The target is a bacterial DinB family protein.

Target sequence: MRTELPASGTERDLLTAFLDAQRDAVLRKTEGLTREQLARRLPPSTLTLAGLLNHLALVEDSWFRKNFLGAPPDELWAGIDRETDPDQEFRTALELDPDDLRARYARACARSREVVAGTPSLDQLSARASARTGKRYDLRWVLLHLIEETARHAGHADLLREAIDGTTGG

Starting minibinder sequence: GEESEWEKYVRISNKLNKEEPTEEDLLEALEILEEIKEEFEENPASEEEVEYYLNALSRAYELLKKFK

All structures and binding outcomes here come from computed models of the complex, not from measurements.

Round 1 tries V10W in binder helix 1, where the valine rests against target L69, V115 and G118. Incorporating it is predicted to reduce affinity, so the starting design remains the incumbent. The tryptophan hydrogen bonds to the G118 backbone but leaves V115, and binder Y52 loses target A71 and P72. The large ring probably disturbs how the binder sits.

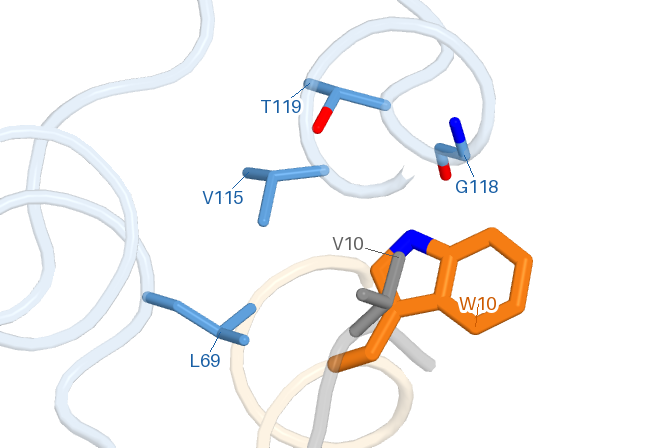
V10W beside target L69, V115, G118 and T119, with the old side chain gray, the new one orange and target residues blue. Dashes in these pictures mark polar contacts in a single prediction; the text counts only contacts that most of the models share.

Round 2 makes Y9M/N14L in helix 1. Binder Y9 lies against target A71 and P72, while N14 touches target P120 and hydrogen bonds to Q124 and the G118 backbone. The predicted effect on binding, judged against the incumbent, is a large reduction. No reliable pose emerges. Leucine cannot make the amide's hydrogen bonds, though losing the aromatic ring may matter too.

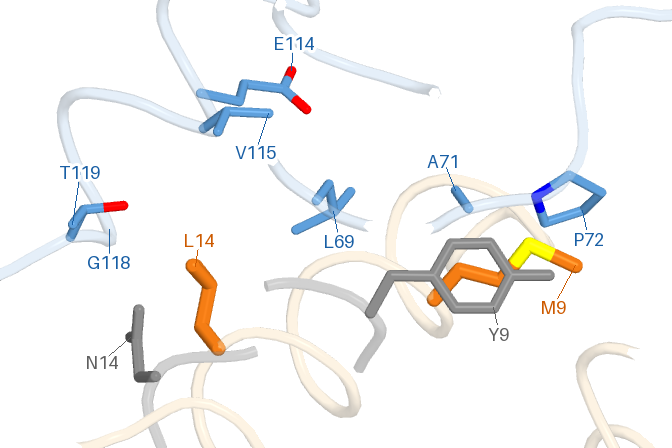
Y9M/N14L with target L69, A71, P72 and G118.

Round 3 tests S13E, at a helix 1 serine that hydrogen bonds to target Q124 through both backbone and side chain. Relative to the incumbent, it greatly weakens the modelled association. The binder can no longer be placed with confidence, which suggests that this site has little tolerance for a longer, charged side chain.

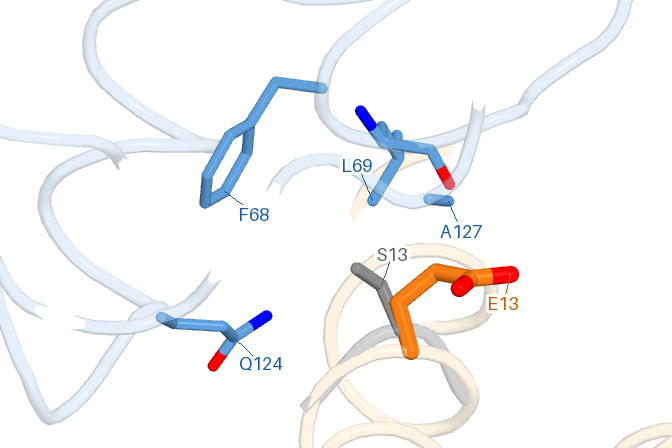
S13E with target F68, L69, Q124 and A127.

Round 4 combines Y9F/S13A/K18E/E49K. Binder Y9 and E49 both touch target P72, and target Q124 is bonded by S13 and grazed by loop residue K18. If we introduce these mutations, we see much looser predicted binding. The pose is too uncertain to read. Removing the serine hydroxyl is one plausible cause, inseparable here from the lost tyrosine hydroxyl and the charge reversals.

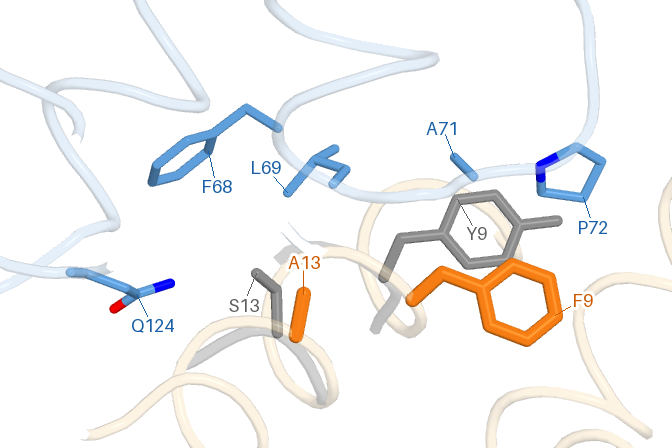
Y9F/S13A laid onto the earlier design's pose, with target F68, L69, A71, P72 and Q124.

Round 5 tries S13W/N14L/Y52H/R59D. Binder S13 and N14 bond to target Q124; on helix 3, Y52 covers target G70, A71 and P72, and R59 sits near the like charge of target R136. Computationally, this variant binds far less favorably than the incumbent. It has no dependable pose. Any charge relief from the aspartate is presumably outweighed, perhaps by replacing the small polar partners of Q124.

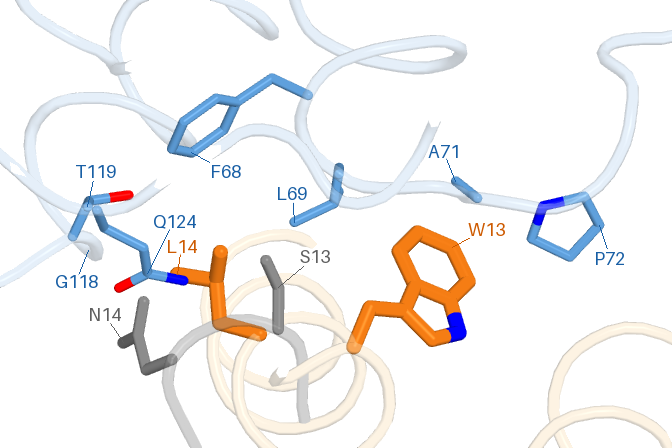
S13W/N14L with target F68, L69, G118 and Q124.

Round 6 makes E48P/E49W in helix 3, whose glutamates lean on target P73 and P72, respectively. Incorporating the pair is expected to reduce affinity sharply. With no trustworthy pose, contacts cannot explain why. Proline may distort the helix, or tryptophan may crowd the target loop.

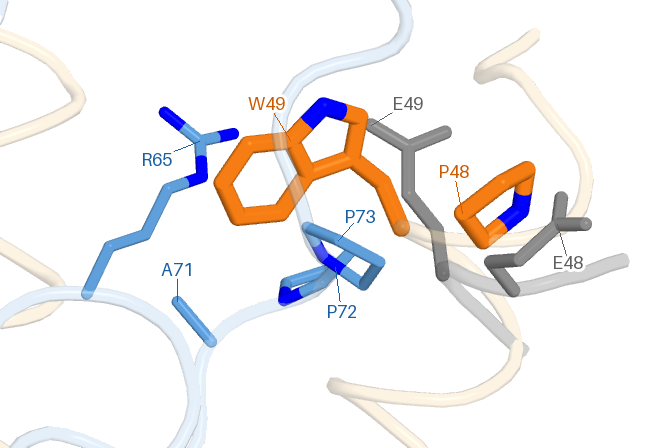
E48P/E49W with target R65, A71, P72 and P73.

Round 7 tests V10I, returning to the valine that touches target L69, V115 and G118. The predicted effect on binding, judged against the incumbent, is an improvement, and V10I is carried forward. Isoleucine keeps those contacts and also reaches target E114. Its extra carbon seems to fill spare room without the disruption caused by tryptophan.

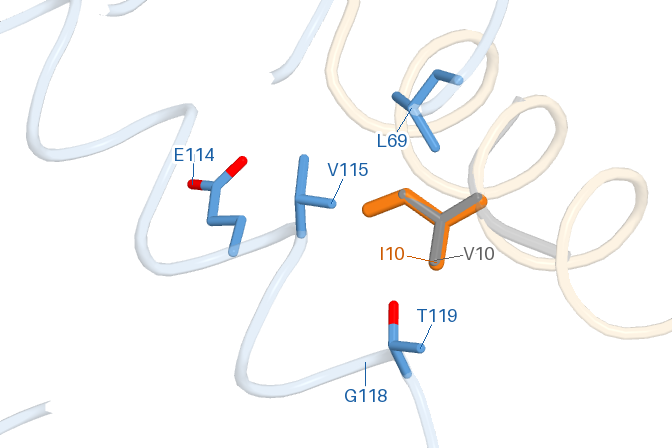
V10I with target L69, E114, V115, G118 and T119.

Round 8 combines G1N/E2A/I10M/N17D. Binder G1 and E2 make no lasting contact, and I10 occupies the patch around target L69. Binder loop residue N17 pairs backbones with target L125, touches A127 and hydrogen bonds to R136. Relative to the incumbent, the set severely weakens the predicted association. The binder's placement becomes uncertain. Flexible methionine may fit less snugly than isoleucine, but no mutation is isolated.

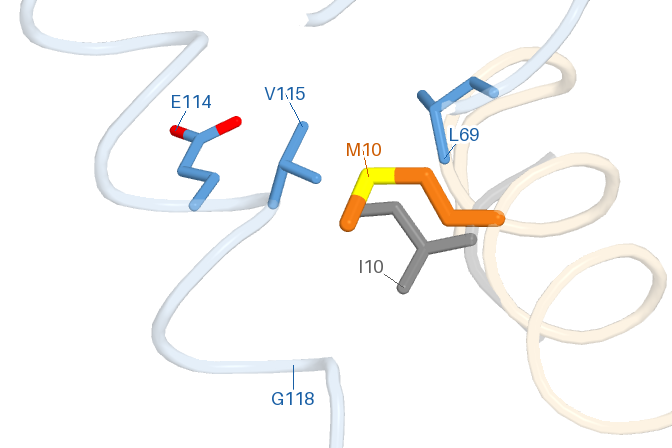
I10M laid onto the earlier design's pose, with target L69, E114, V115 and G118.

Round 9 tries W6L/N17Q/V50I/S58A. In helix 1, W6 spreads over target R65, L69, R111, E114 and V115, hydrogen bonding to E114. Binder N17 meets target L125, A127 and R136, while V50 and S58 have no stable contact. If we introduce all four, we see tighter predicted binding, and this becomes the incumbent.

Binder L6 touches only target R111 and E114. Q17 gives up the backbone pairing but keeps target A127 and R136 and adds Q124. Binder S13 now reaches target L69, and E48 reaches target P72. A smaller residue at position 6 may let the helix settle closer, though the gain belongs to the whole set.

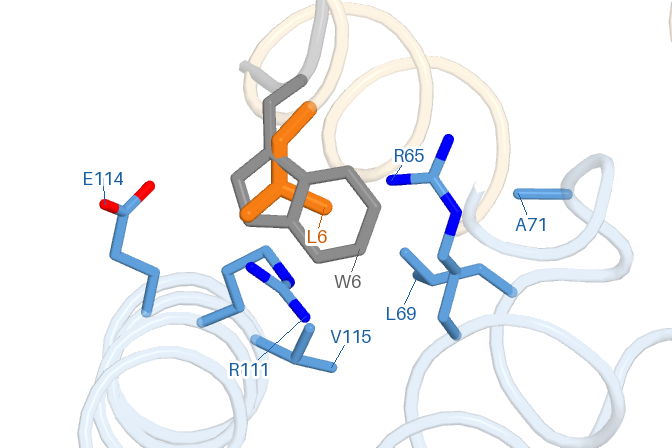
W6L with target R65, L69, R111, E114 and V115.

Round 10 makes N14K/Q17A/E48D/E51D. Binder N14 bonds to target G118 and Q124, and Q17 to target R136; E48 touches target P72 and P73, and E51 brushes target R128. Computationally, the variant binds less favorably than the incumbent. The hydrogen bonds of both amides disappear, as does the backbone bond from binder S13 to Q124, and binder D48 misses P72. The thinner polar network is the likely cost.

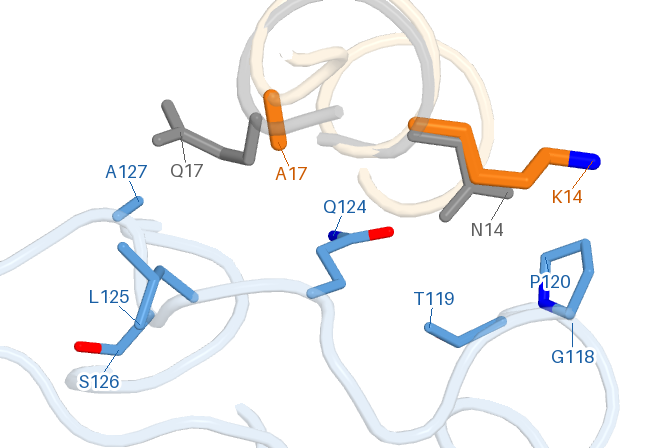
N14K/Q17A with target G118, P120, Q124 and A127.

Round 11 tests F40Y/N55E, in helices 2 and 3, where neither old residue holds a steady contact. Incorporating the pair is predicted to boost affinity, and both join the incumbent. Binder E55 forms a salt bridge with target R128, while Y40 only grazes target P72. Binder Y9 gains target G70 and Q17 bonds to the backbones of target L125 and S126, although E48 leaves target P72. The new charge pair is the most direct explanation, but it is not tested alone.

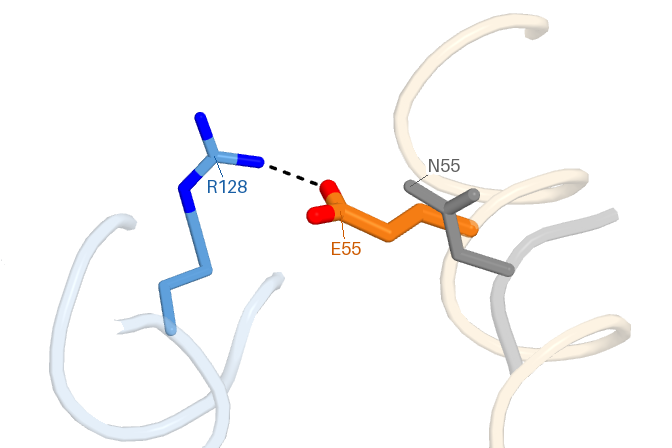
N55E with target R128.

Round 12 combines E5K/E7R/I10S/E49D. Binder E5 skims target R65 and P72, E7 lies near the like charge of target E114, I10 contacts target L69, E114, V115 and G118, and E49 touches target P72. The computed effect on binding, judged against the incumbent, is a large reduction. Binder S10 retains only L69, K5 and R7 find no steady partner, and L6 loses E114. Lost nonpolar packing probably outweighs a new salt bridge from binder E2 to target R65.

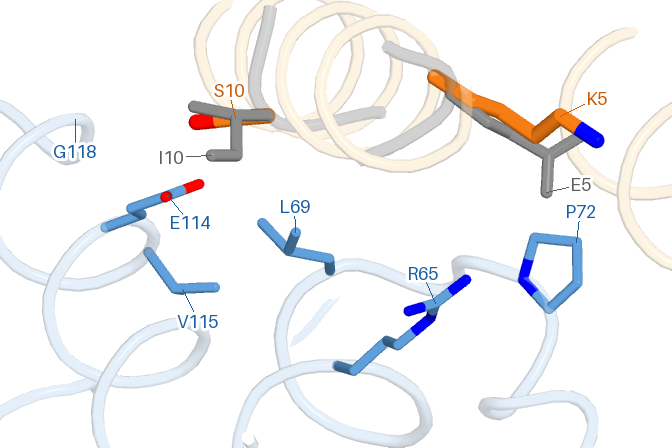
E5K/I10S with target R65, L69, P72, E114, V115 and G118.

Round 13 tries E49R/E55D, changing the glutamates that rest on target P72 and pair with target R128. Relative to the incumbent, the modelled association is about the same, so neither is kept. Binder D55 preserves the salt bridge. R49 still touches P72 and bonds to the backbone of target P73, but approaches the positive charge of target R65, so gain and penalty may cancel.

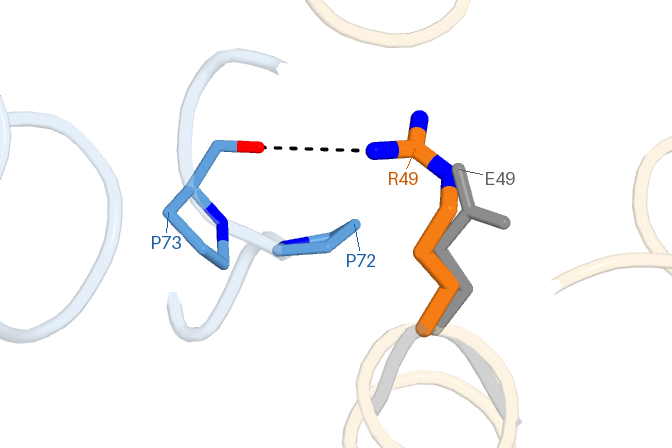
E49R with target P72 and P73.

Round 14 makes E48D/R59K, at helix 3 residues that now touch target P73 and A127, respectively. If we introduce the pair, we see looser predicted binding. Binder D48 holds P73, but K59 leaves A127 and sits near positively charged target R136. Binder Q17 also loses its bonds to the target L125 and S126 backbones. Both charges are conserved, so side-chain length and shape appear to matter.

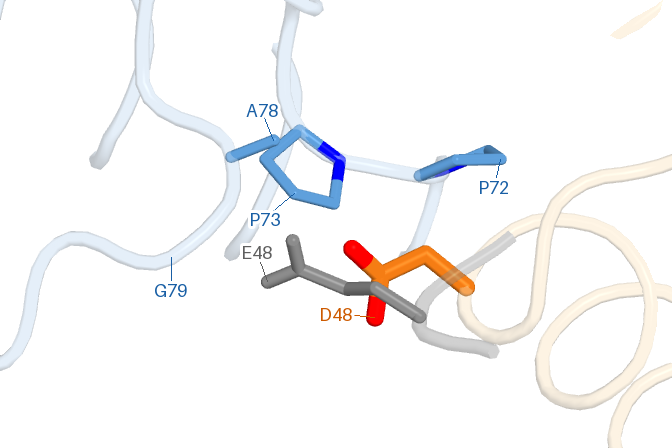
E48D with target P72, P73, A78 and G79.

Round 15 tests L6D/Y9L. In the incumbent, L6 lies against target R65, R111 and E114, and Y9 against target G70, A71 and P72. Computationally, this binder compares very unfavorably with the incumbent. Binder D6 forms salt bridges with both arginines but is also close to negative E114. L9 shifts to target L69 and A71, and binder S13 loses L69 and its side-chain bond to target Q124. The new charge pairs apparently cannot replace the lost packing and bonding.

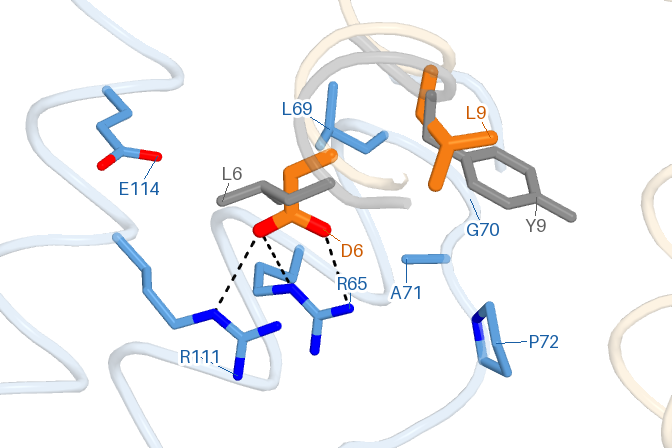
L6D/Y9L with target R65, L69, A71, P72, R111 and E114.

Round 16 tries E55G/R59M, replacing the binder's partners for target R128 and A127. Incorporating these mutations is expected to reduce affinity. Neither new residue keeps a steady contact, and the bonds from the binder's S13 backbone to target Q124 and from Q17 to target L125 vanish. The missing salt bridge probably contributes, and glycine may also destabilize helix 3.

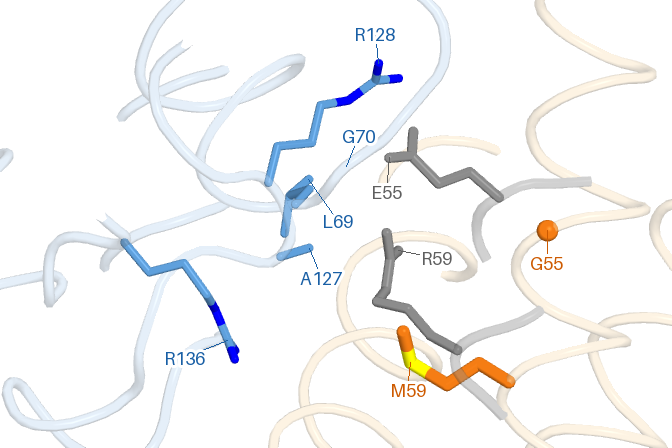
E55G/R59M with target A127, R128 and R136.

Round 17 combines L6R/Q17W/E48G/R59Q. Binder L6 touches target R65, R111 and E114, Q17 bonds to target L125 and S126, and E48 and R59 rest on target P73 and A127. The predicted effect on binding, judged against the incumbent, is a steep reduction. No credible pose is found. Placing arginine among target arginines and removing the glutamine amide are both plausible causes.

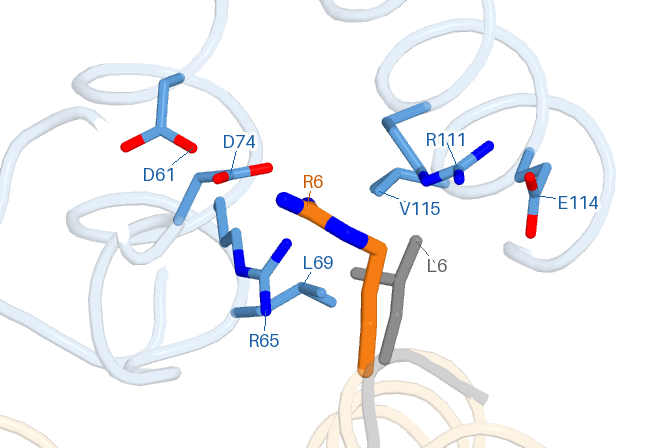
L6R laid onto the earlier design's pose, with target R65, L69, R111 and E114.

Round 18 makes I10W/R59Q. Binder I10 sits on target L69, E114, V115 and G118, and R59 on target A127. Relative to the incumbent, the pair greatly weakens the predicted association. The new residues bond to the backbones of G118 and A127, respectively, but W10 misses V115, and binder L6, Y9 and S13 each give up an interaction. As in round 1, tryptophan seems to unseat other residues, though R59Q may share the blame.

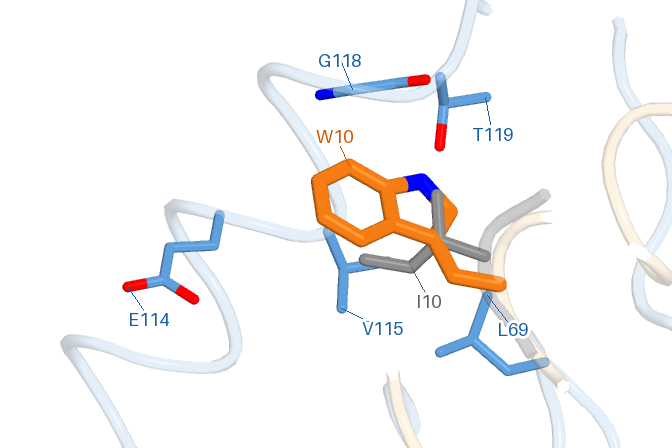
I10W with target L69, E114, V115, G118 and T119.

The best design is the incumbent from round 11. It carries W6L/V10I/N17Q/F40Y/V50I/N55E/S58A and is predicted to bind far better than the starting design.

Final sequence: GEESELEKYIRISNKLQKEEPTEEDLLEALEILEEIKEEYEENPASEEEIEYYLEALARAYELLKKFK

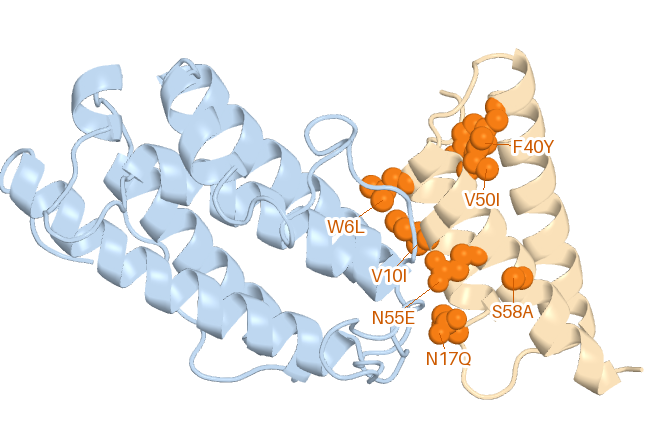
The final complex, with the target pale blue, the binder pale orange and side chains that differ from the start as orange spheres.

For this target, the predictions favor a binder whose helix 1 combines moderately sized nonpolar residues with small polar ones. The clearest preferences are isoleucine at position 10, against target L69, E114, V115 and G118, and serine over glutamate at 13, beside target Q124. Evidence from grouped mutations supports leucine at 6, tyrosine at 9 on the target loop from G70 to P72, asparagine at 14 for target G118 and Q124, and glutamine at 17 for the backbone of target L125 and S126.

On helix 3, the favored design keeps Y52 over the target's G70 to P73 loop, E48 and E49 beside its prolines, and R59 on target A127. An acid at 55 pairs with target R128, and either glutamate or aspartate makes that bridge. The models disfavor tryptophan at 10 and, less certainly, serine there, a charge at 6, or loss of the amides at 14 and 17. They also suggest avoiding a new hydrogen bond or salt bridge when it comes at the expense of the fit along helix 1.